# Design review: a minibinder for the PTS system N,N'-diacetylchitobiose-specific EIIA component

The target is the PTS system N,N'-diacetylchitobiose-specific EIIA component.

Target sequence: MAGLAQELERIMEQETVVMDIICNAGEARSLCFEALALARKSEFDNAQASLKQAKECLNRAHLTQTQLIEADQGEGKVPMTLVMVHAQDHLMTTILAHELATEMVELHQKLAEK

Starting binder sequence: MTKKELLEFMMDYFERQEKRMKNGLFPNPFFTKKELKELRFLYDEAKKNPDNEELRRAFMMGVIKMAQ

This is the structural model for those sequences.
Amino acid sequence: MAGLAQELERIMEQETVVMDIICNAGEARSLCFEALALARKSEFDNAQASLKQAKECLNRAHLTQTQLIEADQGEGKVPMTLVMVHAQDHLMTTILAHELATEMVELHQKLAEK
Amino acid sequence: MTKKELLEFMMDYFERQEKRMKNGLFPNPFFTKKELKELRFLYDEAKKNPDNEELRRAFMMGVIKMAQ
Repeated sequence: MAGLAQELERIMEQETVVMDIICNAGEARSLCFEALALARKSEFDNAQASLKQAKECLNRAHLTQTQLIEADQGEGKVPMTLVMVHAQDHLMTTILAHELATEMVELHQKLAEK
Repeated sequence: MTKKELLEFMMDYFERQEKRMKNGLFPNPFFTKKELKELRFLYDEAKKNPDNEELRRAFMMGVIKMAQ
């Protein structure tokens, strides 16, 4: 009985971690695309604001990932489910997307100055 | 985070993404307008019945699909 209750609590904590990472990464990715759309319209201050908001979302998801890694202590205590792998993929690909979107916004700014 | 807090968190995220998709911003090219309508239905049912665990999980799975 006590072992089942503890297992259910761990499952709930995993749902929270998964959804926190997925939603923050998803928000950041959307803000990156919004920044690109704004840059195409030469709204560069608004584009930079969207990139800053995207970074804040990524920082939140990254903190969650760091806390999970610290709880695991490199010992494999935290189970790696398919949805957790999916959440990590979203975080990593969105970090790259943010870096690329930042470069592309800067490129749009340089082109507009010519 | 409680089950209720997590549901509210996911609902806030869905509302922002739904608005973006209706305005033509689709970061996930594999998520269709039909799937958006289905997820809106799950959102509405989960909101009406916030203590229903089956509806909460169905909505959560829909959010995961939207993020793919």

All structures and binding outcomes here are computed predictions, not measurements.

## The contacts at target E15 and C23

Round 1 tests R56Y, and its predicted effect is a large drop in target engagement relative to the template, meaning the best design so far. Binder R56, in helix 3, forms a salt bridge with target E15. Tyrosine has no positive charge to offer that carboxylate, which may be why the variant cannot be placed reliably on the target. The starting design remains the template.

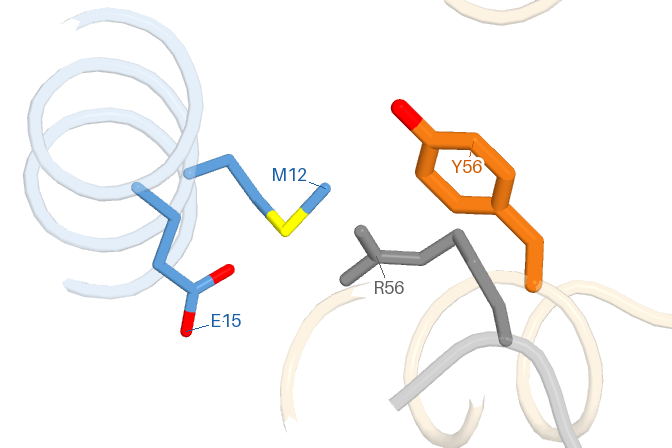
R56Y is shown beside target M12 and E15, with the old side chain gray, the new one orange and target residues blue. Only one of the repeated predictions is pictured each time, with dashes for its possible hydrogen bonds; the text goes by what most predictions agree on, which may be fewer bonds.

In round 2 it is Y13K that is evaluated, and the result is predicted to bind far more loosely than the template. Binder Y13, in helix 1, lies against target C23, G26 and E27, whereas the lysine variant has no well-defined binding mode. Glycine leaves room on a helix surface, and a broad ring probably covers that spot better than a thin, charged chain. Y13 stays.

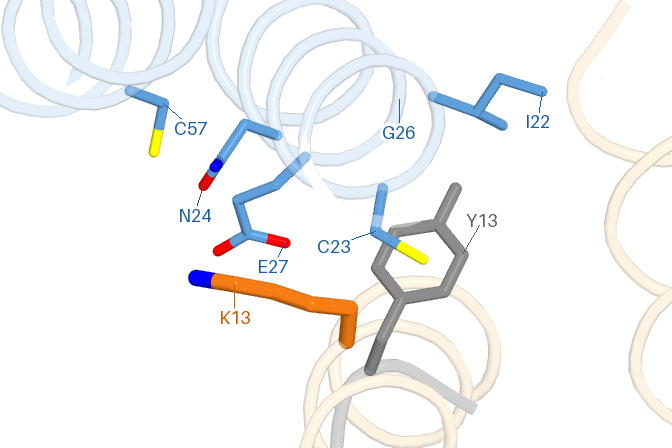
Y13K is shown with nearby target residues, including C23, G26 and E27.

## Binder positions outside the contact surface

In round 3's E8Q/F30Y variant, the modelled interaction with the target is weakened. Neither binder E8 in helix 1 nor binder F30 in a loop touches the target consistently, yet the variant's placement becomes uncertain. The contacts do not explain the loss, and both mutations are dropped.

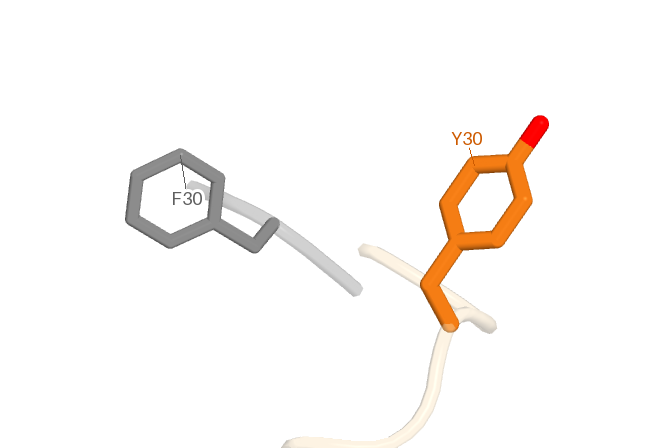
F30Y is shown with the variant laid onto the template's pose and no target residue close enough to draw.

Round 4 alters the binder by N23K/L36F, and its predicted grip on the target tightens. Binder positions 23, in helix 1, and 36, in helix 2, make no lasting target contact before or after. Elsewhere, binder A67 loses a backbone hydrogen bond to target R29. The benefit may come indirectly, through the binder's own packing or charge, and cannot be assigned to either mutation alone. This variant becomes the template.

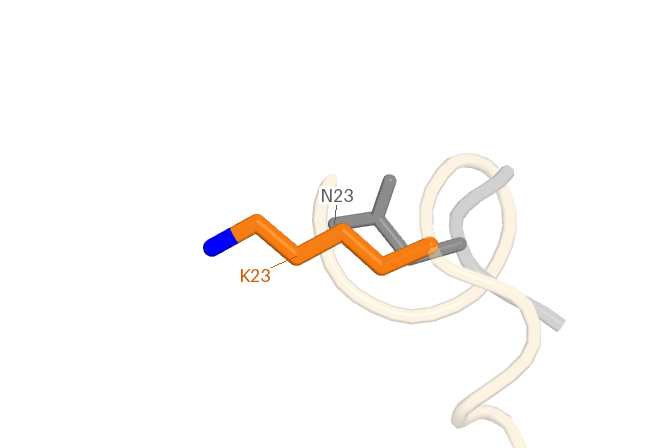
N23K is shown with no target residue within drawing range.

The computed affinity of round 5's M21L/F26L variant, set against the template, comes out about even. Binder M21 in helix 1 and F26 in the following loop have no regular partner on the target, and neither do the leucines. Binder L25 picks up contact with target E34, to no evident advantage. Both sites stay hydrophobic, which may explain the tolerance, and the template is unchanged.

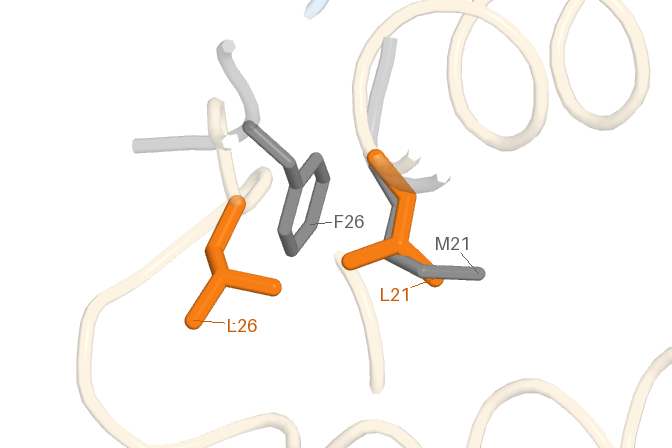
M21L/F26L is shown with no target residue near enough to appear.

## Binder helices 1 and 3

In round 6, the predicted effect of Y13F/V63Q is reduced target engagement. Binder F13 keeps the tyrosine's contacts with target C23, G26 and E27. In helix 3, binder V63 rests against target M19, while Q63 only grazes it. A polar amide is a poor partner for methionine, so V63Q is the likelier cause, although a cost from losing the tyrosine hydroxyl cannot be excluded. Neither mutation is kept.

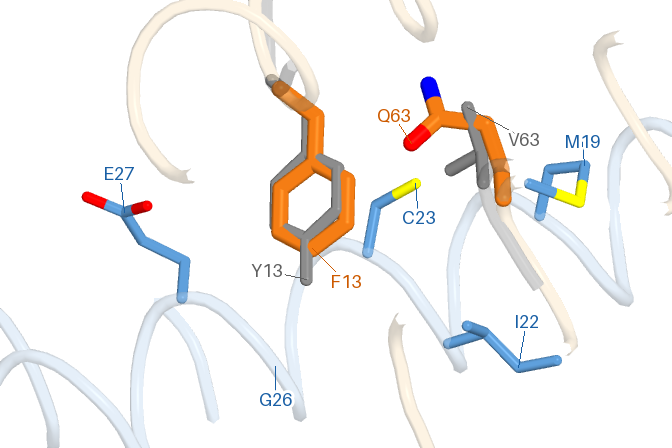
Y13F/V63Q is shown with target M19, I22, C23, G26 and E27.

Round 7 evaluates R56K/R57F, and the resulting design is expected to be a much looser binder than the template. In the current template, binder R56 and R57 both form salt bridges with target E15; the variant has no dependable docked position. Phenylalanine removes the charge at 57, and lysine keeps it at 56 with a shorter reach and no guanidinium group. Either change could undermine the pairing, and both arginines stay.

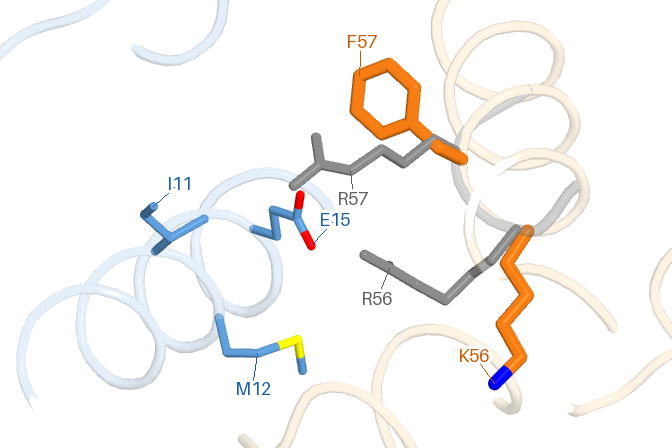
R56K/R57F is shown laid onto the template's pose, beside target I11, M12 and E15.

In the Y13L/Q17L variant of round 8, the predicted interaction is greatly weakened. The template sets binder Y13 against target C23, G26 and E27, and binder Q17, a helical turn away, hydrogen-bonds to target S30. Leucine supplies neither a flat ring nor a hydrogen-bonding group, and no convincing complex emerges. Hydrophobicity alone seems insufficient for this partly polar stretch, and the pair is discarded.

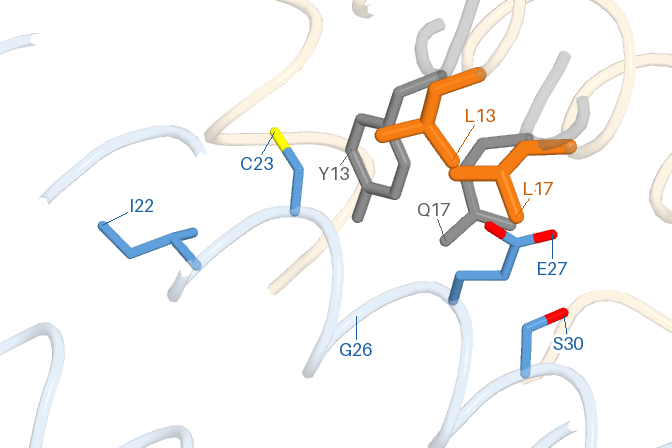
Y13L/Q17L is shown with target I22, C23, G26, E27 and S30.

The binder is altered by M11A in round 9, and its modelled grip is thereby tightened. Binder position 11, in helix 1, has no persistent target contact as either residue. The only contact change is that binder R16 stops packing against target E27, which does not explain a gain. Alanine favors helices and may steady this one, but that is an inference. M11A joins the template.

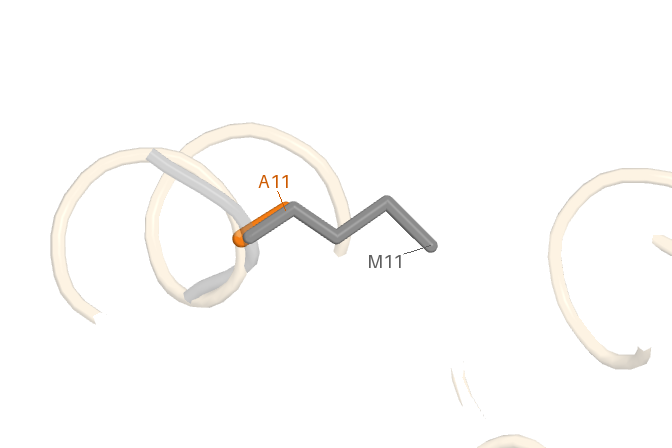
M11A is shown with no target residue close enough to include.

Set against the template, the predicted affinity of Y13M/Q17Y in round 10 comes out far behind. The mutations replace the binder ring that covers target C23, G26 and E27 and the amide that bonds to target S30, and the variant's position on the target is unresolved. An aromatic at 17 apparently cannot make up for these losses, though the two mutations' effects are not separated. The template keeps Y13 and Q17.

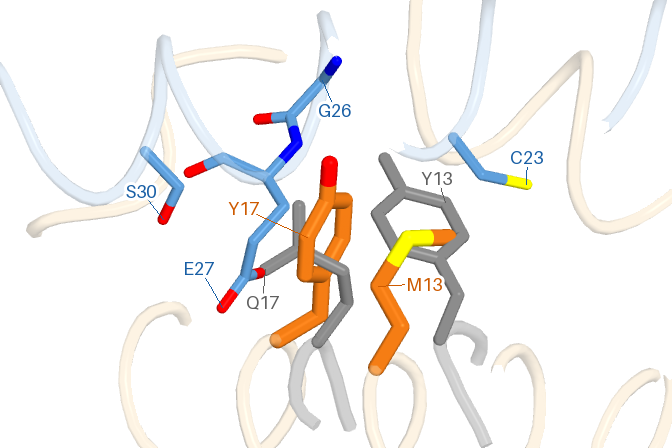
Y13M/Q17Y is shown beside target C23, G26, E27 and S30.

Round 11 introduces M1H/M60V, whose computed effect is a steep fall in target engagement. In the template, binder M1 touches target T16, and binder M60 in helix 3 lies across target E15 and M19. The variant yields no trustworthy bound arrangement. Valine is shorter than methionine and less suited to a helix, so it may leave target M19 poorly covered, but M1H could also contribute. Both methionines stay.

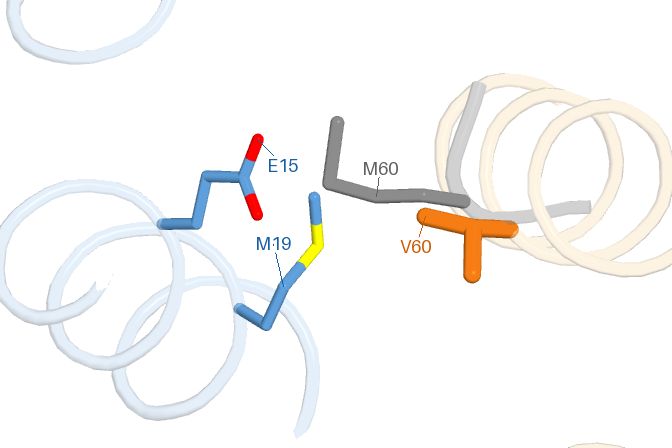
M60V is shown with target E15 and M19.

It is Y13D/A67G that round 12 evaluates, and the result is a looser predicted binder than the template. Binder D13 still meets target C23, but gives up the ring's packing with G26 and E27 and puts a negative charge near E27. Binder A67 only brushes target I22 and H90, whereas G67 makes a backbone hydrogen bond to H90. Binder Q17 also gains a hydrogen bond to the backbone of target G26, and binder P27 gains contact with target S30. Lost packing and charge repulsion plausibly outweigh these additions, and glycine may also loosen helix 3. The variant is set aside.

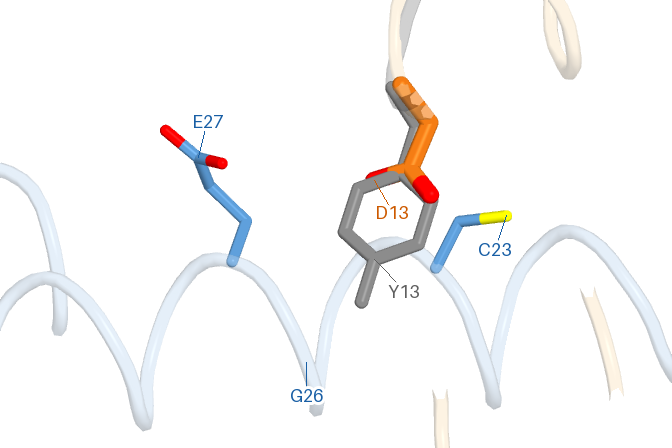
Y13D is shown against target C23, G26 and E27.

## The interface edges and binder helix 2

In round 13's P27F/P29K variant, the predicted interaction with the target is strengthened. Binder P27, in the loop after helix 1, scarcely reaches target F33 in the template, while F27 packs against it. Binder position 29 has no stable contact as proline or lysine. Pairing aromatic rings is a plausible source of the gain, although removing the prolines may also let the loop settle differently. Both mutations are carried forward.

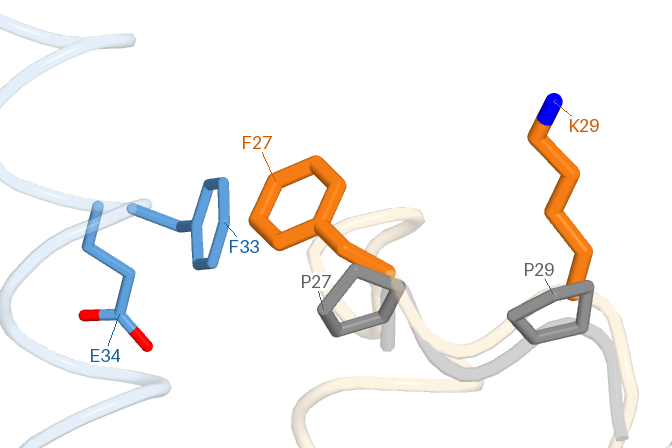
P27F/P29K is shown with target F33 and E34.

Round 14 alters the binder by K3R/E53D, which tightens its computed grip. Binder R3 lies against target M12 as K3 does, and binder D53 in helix 3 makes glancing contact with target L8, where E53 has no steady partner. Binder L6 also extends its packing to target M12. Closer coverage of this hydrophobic end of the site may account for the improvement, but neither mutation is tested alone. The pair enters the template.

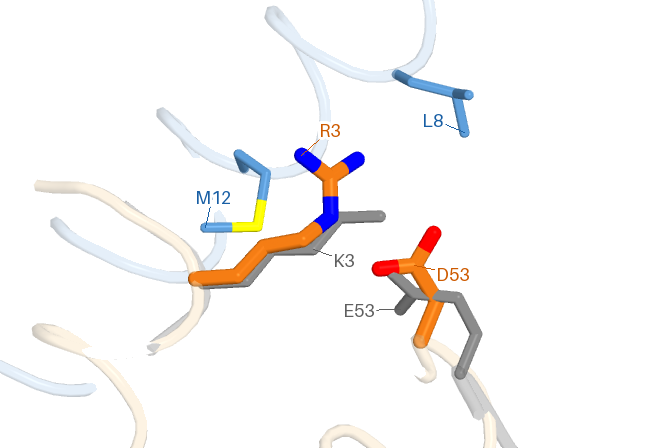
K3R/E53D is shown beside target L8 and M12.

The expected affinity of E35D/F41Y in round 15 comes out roughly level with the template. Both binder positions are in helix 2 and lack sustained target contact in either design. An acid replaces an acid and a ring replaces a ring, so a neutral result fits the chemistry. The mutations are not adopted.

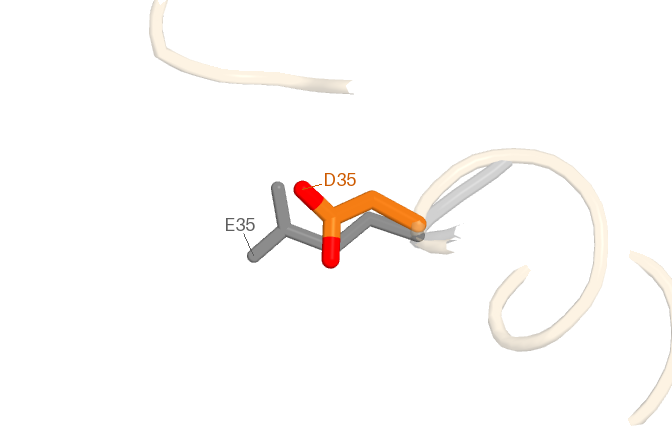
E35D is shown with no target residue near enough to draw.

## The contacts at target E15 and H86

In round 16, the modelled effect of R57Y/Q68M is reduced engagement relative to the template. Binder R57 both packs against target E15 and forms a salt bridge with it, while Y57 only skims it. At the binder's C terminus, M68 meets target H86 as Q68 does. The lost charge pair is therefore the more likely cause, though it is not isolated. The template stands.

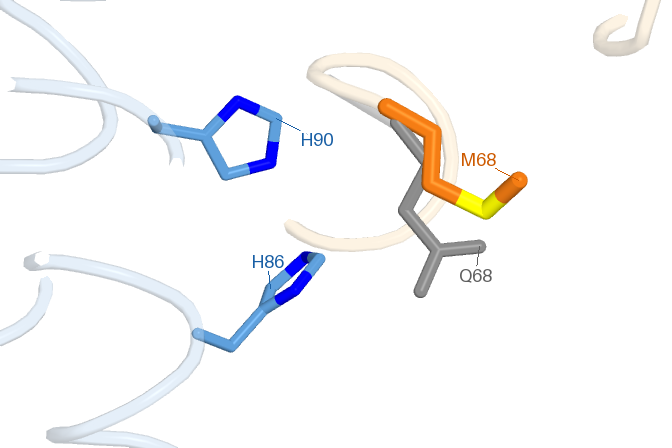
Q68M is shown with target H86 and H90.

Round 17 evaluates R56E, and the resulting binder is predicted to hold the target far more loosely than the template does. The mutation swaps the binder's salt-bridging arginine for a carboxylate that should repel target E15, and the complex can no longer be modelled with confidence. Together with R56Y, this suggests that the charge pairing at position 56 helps anchor the binder. R56 is retained.

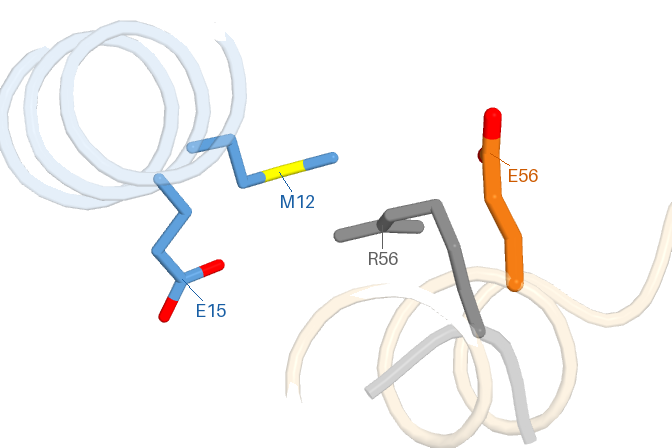
R56E is shown beside target M12 and E15.

## The interface as a whole

The best design is the template from round 14, which carries K3R/M11A/N23K/P27F/P29K/L36F/E53D. It is predicted to bind far better than the starting design, and its interface is modelled with confidence.

Final binder sequence: MTRKELLEFMADYFERQEKRMKKGLFFNKFFTKKEFKELRFLYDEAKKNPDNDELRRAFMMGVIKMAQ

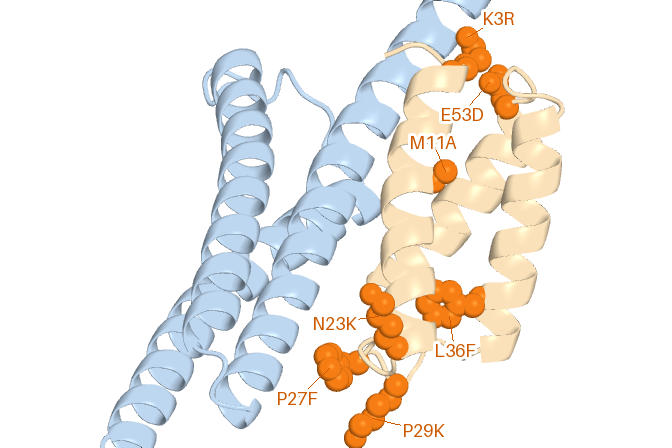
The final complex is shown with the target pale blue, the binder pale orange and the side chains that differ from the start as orange spheres.

The predictions favor a hydrophobic center around target M19, covered by binder L6, M10, M60, V63 and I64, with binder F9 alongside on target D20 and C23. These side chains are best kept nonpolar and at their present size: variants containing M60V or V63Q fall behind, although each carries a second mutation.

They also favor arginines facing the target's acids. Binder R56 and R57 pair with target E15, binder R16 with target E27, and binder R20 with target E27 and E34. The evidence is strongest for R56, while the case for R16 and R20 rests on modelled contacts alone. Binder position 13 appears to need an aromatic ring over target C23 and G26, with tyrosine the best supported, and glutamine at binder position 17 supplies the hydrogen bond to target S30.

At the edges, the favored design sets binder F27 against target F33, and binder R3 and L6 against target M12. Positions outside the interface deserve attention too, since M11A and N23K/L36F improve predicted binding without steady target contacts of their own. The predictions argue against neutral or acidic residues opposite target E15, non-aromatic residues at binder position 13, and shorter or more polar side chains around target M19.